The surface this minibinder covers is a stretch of helices on a barstar (barnase inhibitor) domain-containing protein from a Gammaproteobacteria bacterium. Aspartates cluster toward one end, lysines and an arginine lie toward the other, and aromatic and aliphatic side chains are scattered among them.

The target sequence, which may be one domain of the protein: MKLIVSTFLLIGSFSYAQFALADCNYPKMNMDFPNGATATMEEMVAAQTSFKAYNANMDAYLDCLDNELSQVSEELDIYPDIKKLNNQKYDAAVDVLTKAADEWNAAVRAYKAQ

The 77-residue starting binder: MSEERSESREAELRERLVEHLESLADDNPFAQFLLRIIRRSRNLSVRRLAEMFRAFFPGESGPEEEAEDILEALERD

All structures and binding effects described here come from prediction rather than measurement. Each mutant is built on, and compared with, the best design so far, called the template.

R5L, in the binder's first helix, is computed to be neutral. Neither arginine nor leucine keeps a steady contact with the target from here, which probably explains the indifference. The starting design remains the template.

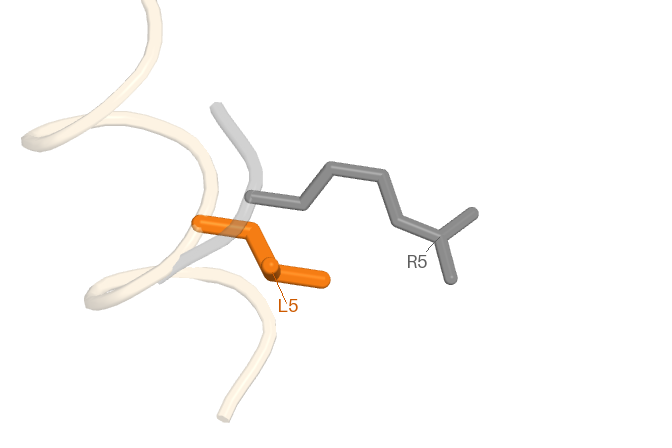
R5L, with the old side chain in gray and the new in orange; target residues, blue in close-ups, are too distant to appear here. Dashes in these pictures mark polar contacts in a single prediction; the text counts only contacts that most of the models share.

I37W with R40V, both in helix 2, is predicted to diminish binding sharply. In the template, I37 rests against the target's L62 and V94, while R40 forms a salt bridge with D66, hydrogen-bonds to N86 and N87, and lies against Y90. The mutant cannot be placed confidently. Valine lacks arginine's polar reach and tryptophan may be too bulky, so either could be responsible.

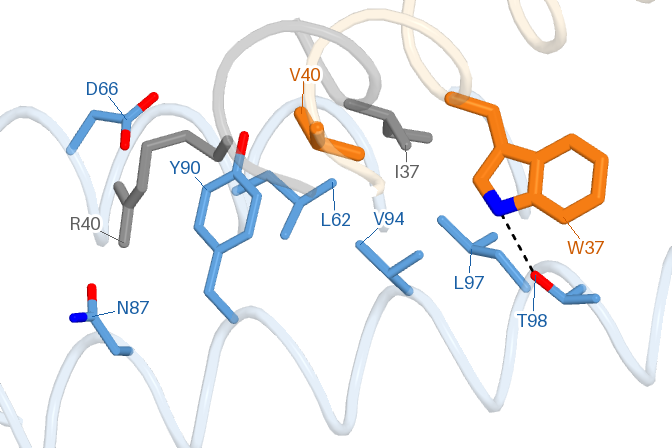
R40V and I37W beside target residues including L62, D66, Y90 and V94.

The combination of F33D, R40N and P58Q underperforms badly in silico. No reliable bound arrangement emerges, but the old contacts offer clues. Aspartate replaces a ring that touched the target's M58, L62 and L97, and would put negative charge beside its D59. Asparagine cannot keep the salt bridge to target D66. The binder's P58 had little contact to lose.

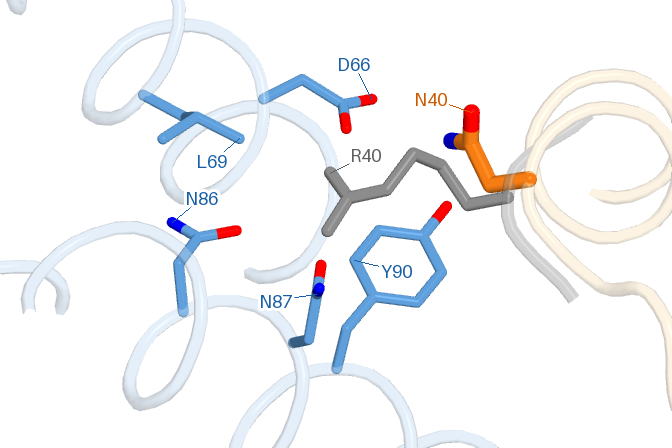
R40N overlaid on the template's pose, near target D66, N86, N87 and Y90.

R40E plus M52L is computed to be strongly unfavorable. The binder's position again becomes uncertain. Glutamate at 40 would face the target's D66 with a like charge, a plausible cause, although the change to binder M52, which touches target T98 from helix 3, cannot be separated from it.

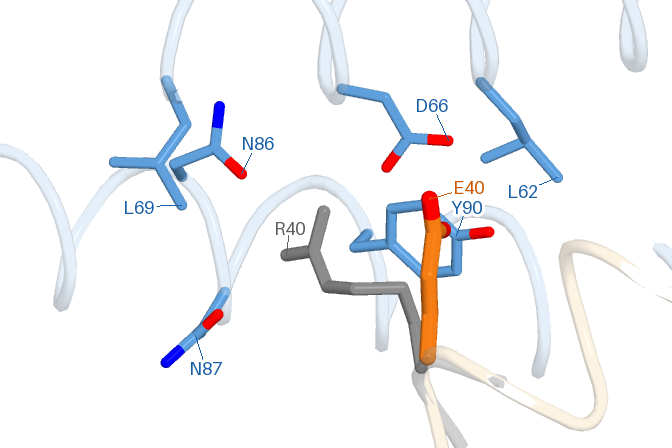
R40E overlaid on the template's pose, with target D66, N86, N87 and Y90.

Together, S41R and P58W are expected to enhance affinity greatly. Both original residues only graze the target. From the loop after helix 2, R41 now leans on the target's Y90 and forms a salt bridge with D91. In helix 3, W58 spreads across the target's M44, Q48, W104 and V108, with a backbone hydrogen bond to Q48. A cation suits the acidic site and a large ring suits the mostly nonpolar one, so both may contribute. This mutant becomes the template.

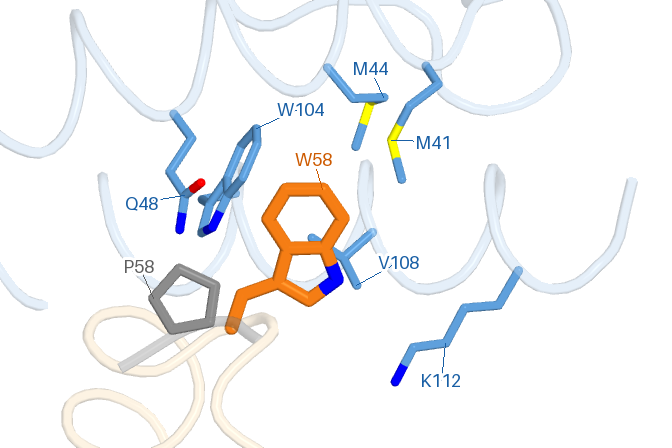
P58W among target residues including M44, Q48, W104 and V108.

F33Q with F57G leaves predicted binding about unchanged. Glutamine keeps the ring's contacts with target N55, D59 and L97 but loses M58, and binder position 57 has no stable contact either way. The binder shifts, gaining hydrogen bonds to target N55 and N105 while its R36 loses a salt bridge to D66. Gains and losses may cancel, and the template stays.

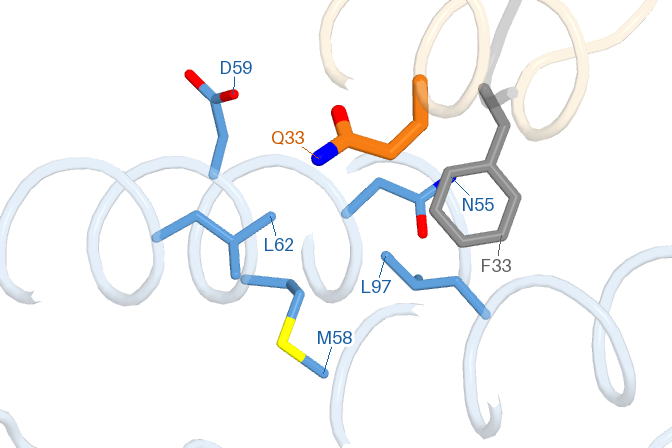
F33Q near target N55, M58, D59 and L97, with the template overlaid on the mutant's pose.

Pairing R41E with F56W is expected to reduce affinity. Glutamate at 41 loses touch with the target's Y90 and D91, consistent with repulsion by the aspartate. Tryptophan at 56 trades contact with target F51 for K52 and a backbone hydrogen bond to Q48, but its own effect is unclear.

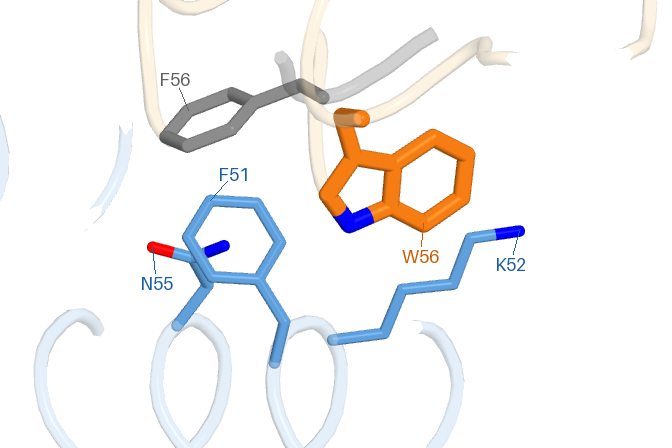
F56W beside the target's F51, K52 and N55.

A large loss of binding is predicted for R54H, A55W and W58L, all in helix 3. Histidine removes a positive charge near target R109 and hydrogen-bonds to N105, while W55 reaches more target side chains but loses backbone hydrogen bonds to W104 and N105. The smaller L58 no longer covers target M44. Crowding at 55, poorer coverage at 58, or both could explain the result.

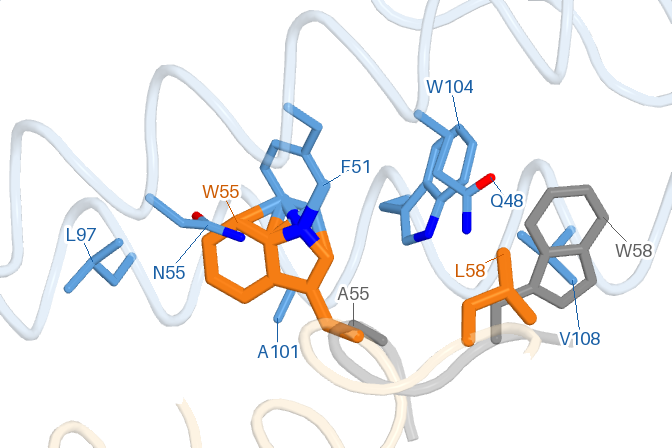
W58L and A55W with target residues including F51, A101, W104 and V108.

F33Q combined with E64V performs on a par with the template in silico. The binder's Q33 hydrogen-bonds to target N55 and gives up contact with M58 and L97. Valine, in the loop after helix 3, loses the salt bridge from E64 to target K112. One mutation may offset the other, and the pair is not kept.

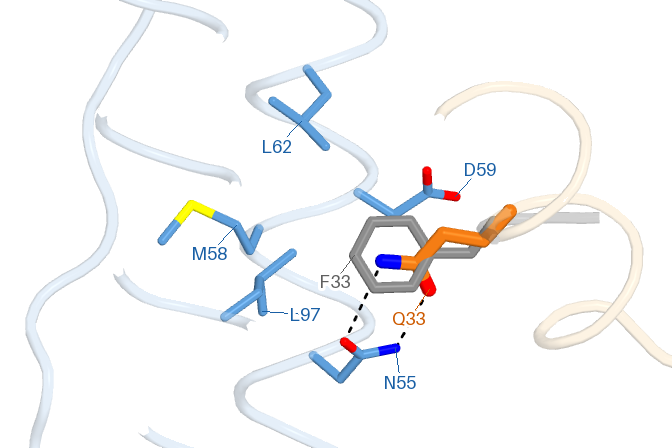
F33Q alongside the target's N55, M58, D59, L62 and L97.

The R36F and E51H mutant is computed to be highly unfavorable. It has no dependable docking position. In the template, R36 reaches from helix 2 to pair with the target's D59, D63 and D66, a cluster to which phenylalanine offers no countercharge. That seems the likelier culprit, since binder E51 sits near the like charge of target D102, but neither mutation is tested alone.

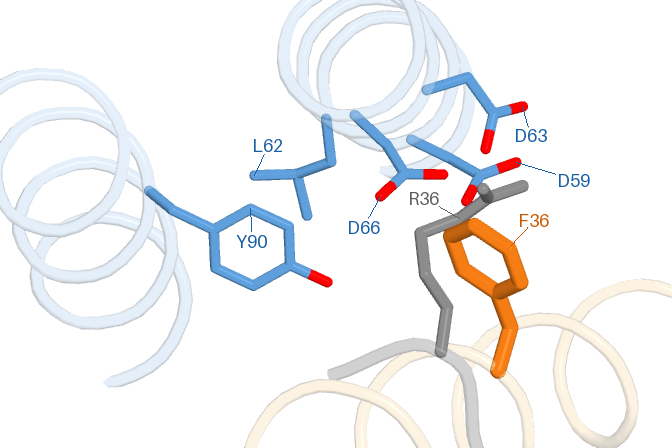
R36F with target residues including D59, D63 and D66.

R40Q, R41D and A55V are together expected to reduce affinity substantially. Glutamine still touches target Y90 but lacks arginine's links to D66, N86 and N87, and aspartate loses the pairing with target D91. Valine at 55 exchanges contact with the target's F51 and A101 for W104. Stripping positive charge from an acidic interface probably accounts for much of the drop.

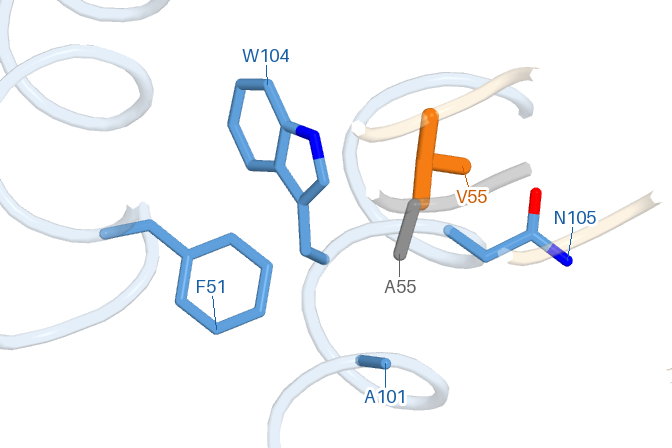
A55V beside the target's F51, A101, W104 and N105.

With F33Y, R41E and R54E, the binder underperforms in silico. E54 turns a like-charge encounter with target R109 into salt bridges with R109 and K112, which looks helpful. However, E41 forfeits the bridge to target D91, and Y33 loses contact with target M58 and D59. Attractive new contacts evidently need not outweigh losses elsewhere.

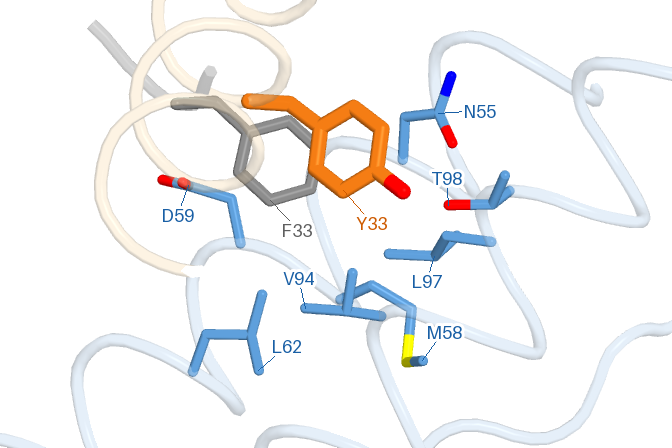
F33Y among target residues including N55, M58, D59 and L97.

R36Y plus R40V is predicted to diminish binding severely. The complex cannot be modelled with confidence. Both arginines paired with the target's aspartate cluster around D66, and neither replacement is charged, so helix 2 probably loses its electrostatic anchor.

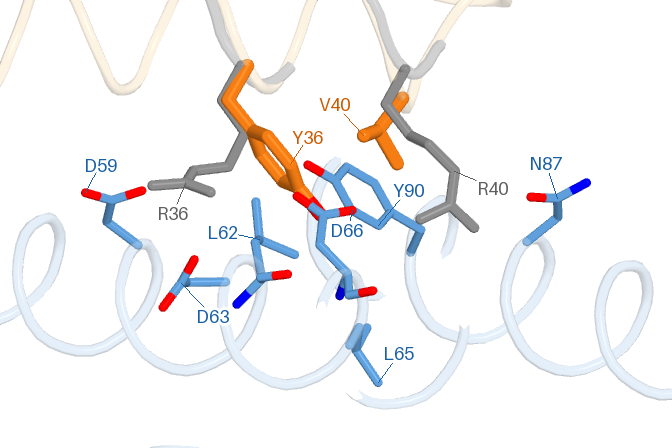
R36Y and R40V overlaid on the template's pose, near target D59, D63, D66 and Y90.

F33Q alone is computed to be favorable, and it joins the template. Glutamine stays against target D59 while losing the ring's contacts with N55, M58 and L97. Elsewhere, the binder's R41 and F56 gain backbone-mediated hydrogen bonds to target D91 and Q48, and its R36 lets go of D66. A polar amide may sit more comfortably beside the aspartate, but the contacts do not clearly explain the gain. In hindsight, F57G and E64V each seem to have masked it.

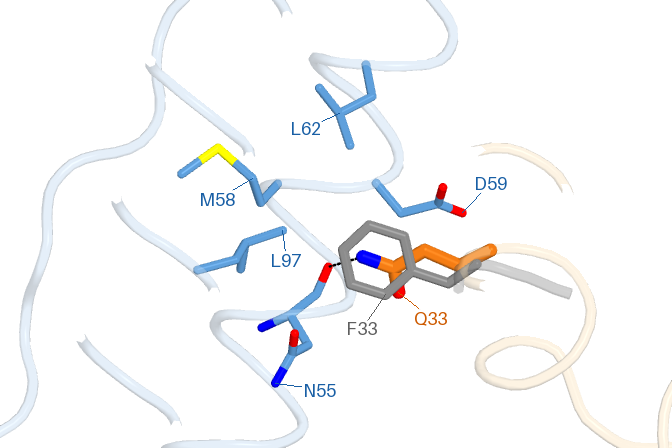
F33Q with the target's N55, M58, D59, L62 and L97.

The R40Y, R41Q and E64D mutant underperforms by a wide margin in silico. Tyrosine keeps only the contact with target Y90, and glutamine cannot replace the salt bridges that R41 now makes with target D91 and D95. Aspartate at 64 preserves the charge but loses target K112, perhaps because it is shorter. Every mutated position thus gives up ion pairing.

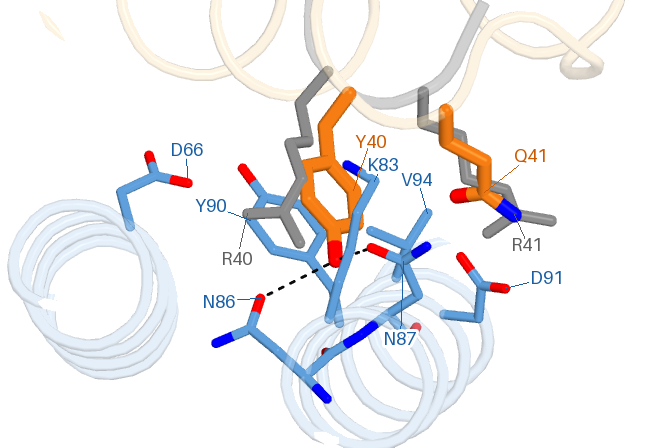
R40Y and R41Q near target residues including D66, N87, Y90 and D91.

Reduced affinity is expected from R41N with M52L. Leucine touches the target's L97 and T98 just as methionine does. Asparagine hydrogen-bonds to target D91 but cannot form salt bridges with it or D95. This points toward the missing charge at 41, without clearing M52L.

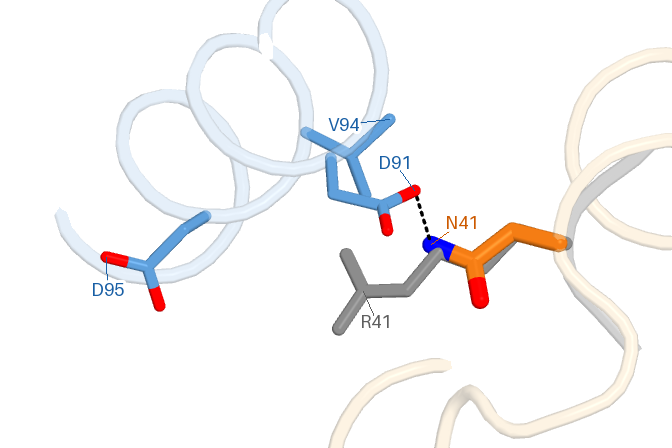
R41N beside the target's D91, V94 and D95.

P29R, R54L and G59I are jointly predicted to boost binding, and all three enter the template. Where glycine had no lasting contact, I59 nestles against the target's F51, K52, N55 and W104 and makes a backbone hydrogen bond to Q48. Leucine at 54 rests on target N105 and removes a like charge beside R109, which now pairs with the binder's E51. Either change could supply the gain. The binder's R29 lands near the positive charge of target K52 and may simply be carried along.

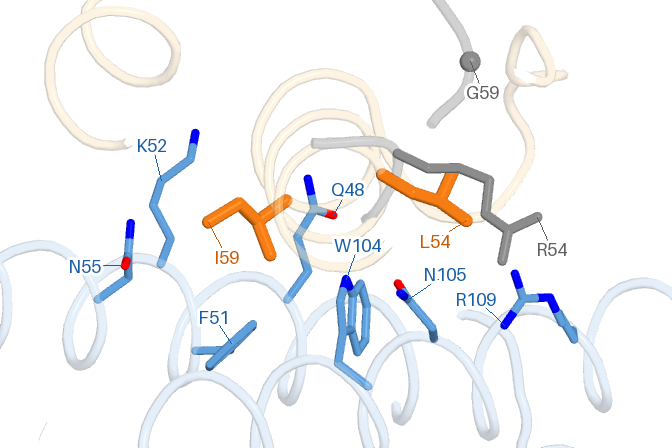
G59I and R54L near target F51, W104, N105 and R109, with the earlier binder overlaid on the mutant's pose.

R40L with W58F is computed to be very unfavorable. Leucine retains contact with target Y90 but none of the polar bonds to D66, N86 and N87. The binder shifts, and the smaller ring at 58 leaves the target's W104, N105 and R109 for M44 and Y111. Both changes may hurt.

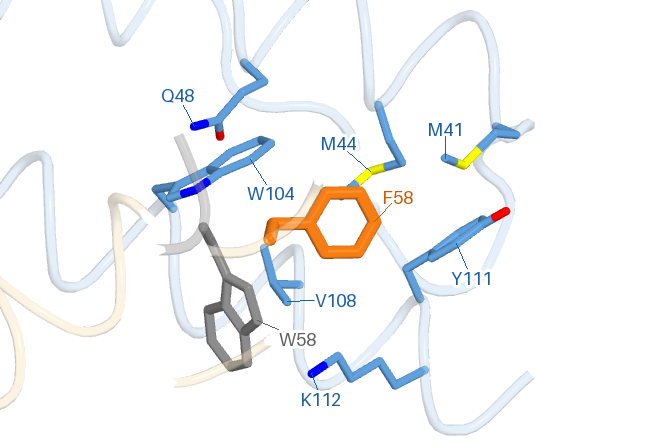
W58F among target residues including M44, W104, V108 and Y111.

Combining R41Y, L54Y and P63I is predicted to diminish binding greatly. Y41 hydrogen-bonds to target D95 but loses the salt bridges to it and D91, while Y54 adds contact with target R109. Isoleucine at loop position 63 abandons proline's seat on the target's M41, M44 and V108. Losses at both ends of the interface probably add up.

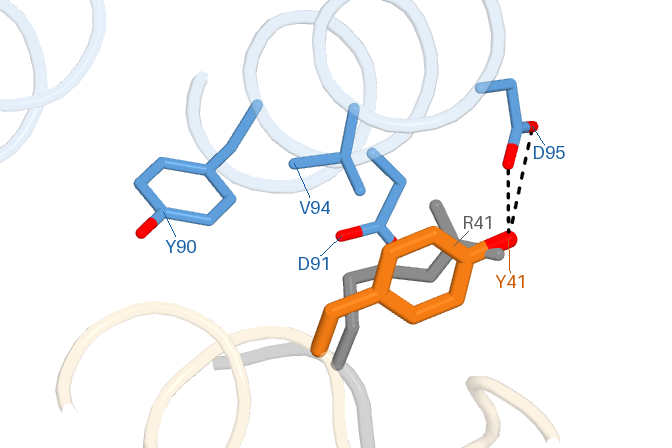
R41Y with the target's Y90, D91, V94 and D95.

The best design overall carries P29R, F33Q, S41R, R54L, P58W and G59I. It far outperforms the starting binder in silico, and its interface is predicted with confidence.

Its sequence: MSEERSESREAELRERLVEHLESLADDNRFAQQLLRIIRRRRNLSVRRLAEMFLAFFWIESGPEEEAEDILEALERD

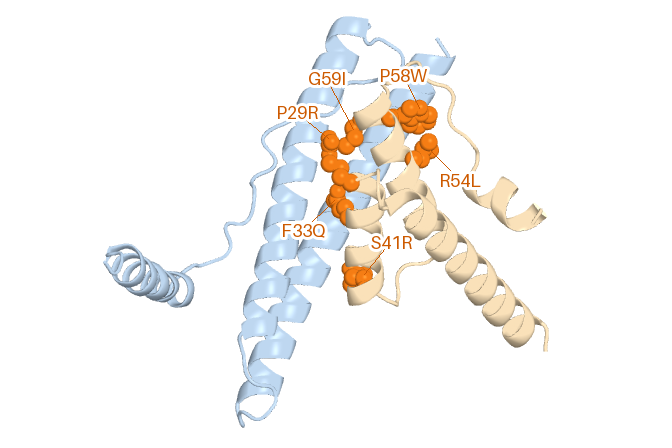
The final complex, with the target in pale blue, the binder in pale orange and side chains that differ from the start as orange spheres.

For this target, the predictions favor a binder that meets the acidic end with long, positive side chains: R36 for the target's D59 and D63, R40 for D66 and its neighboring asparagines, and R41 for D91 and D95. Every mutant that replaces one of these arginines fares worse, although each also carries other mutations.

At the other end, they favor nonpolar coverage: tryptophan at binder position 58 over the target's W104 and V108, isoleucine at 59 against F51, and proline at 63 on the methionines. Nearby binder glutamates complement the target's K52, R109 and K112. At binder position 33, glutamine is preferred to phenylalanine, the only gain traced to a single mutation.

With the caution that grouped mutations demand, the predictions argue against acidic or neutral replacements at binder positions 36, 40 and 41, against shrinking its W58, and against enlarging its A55.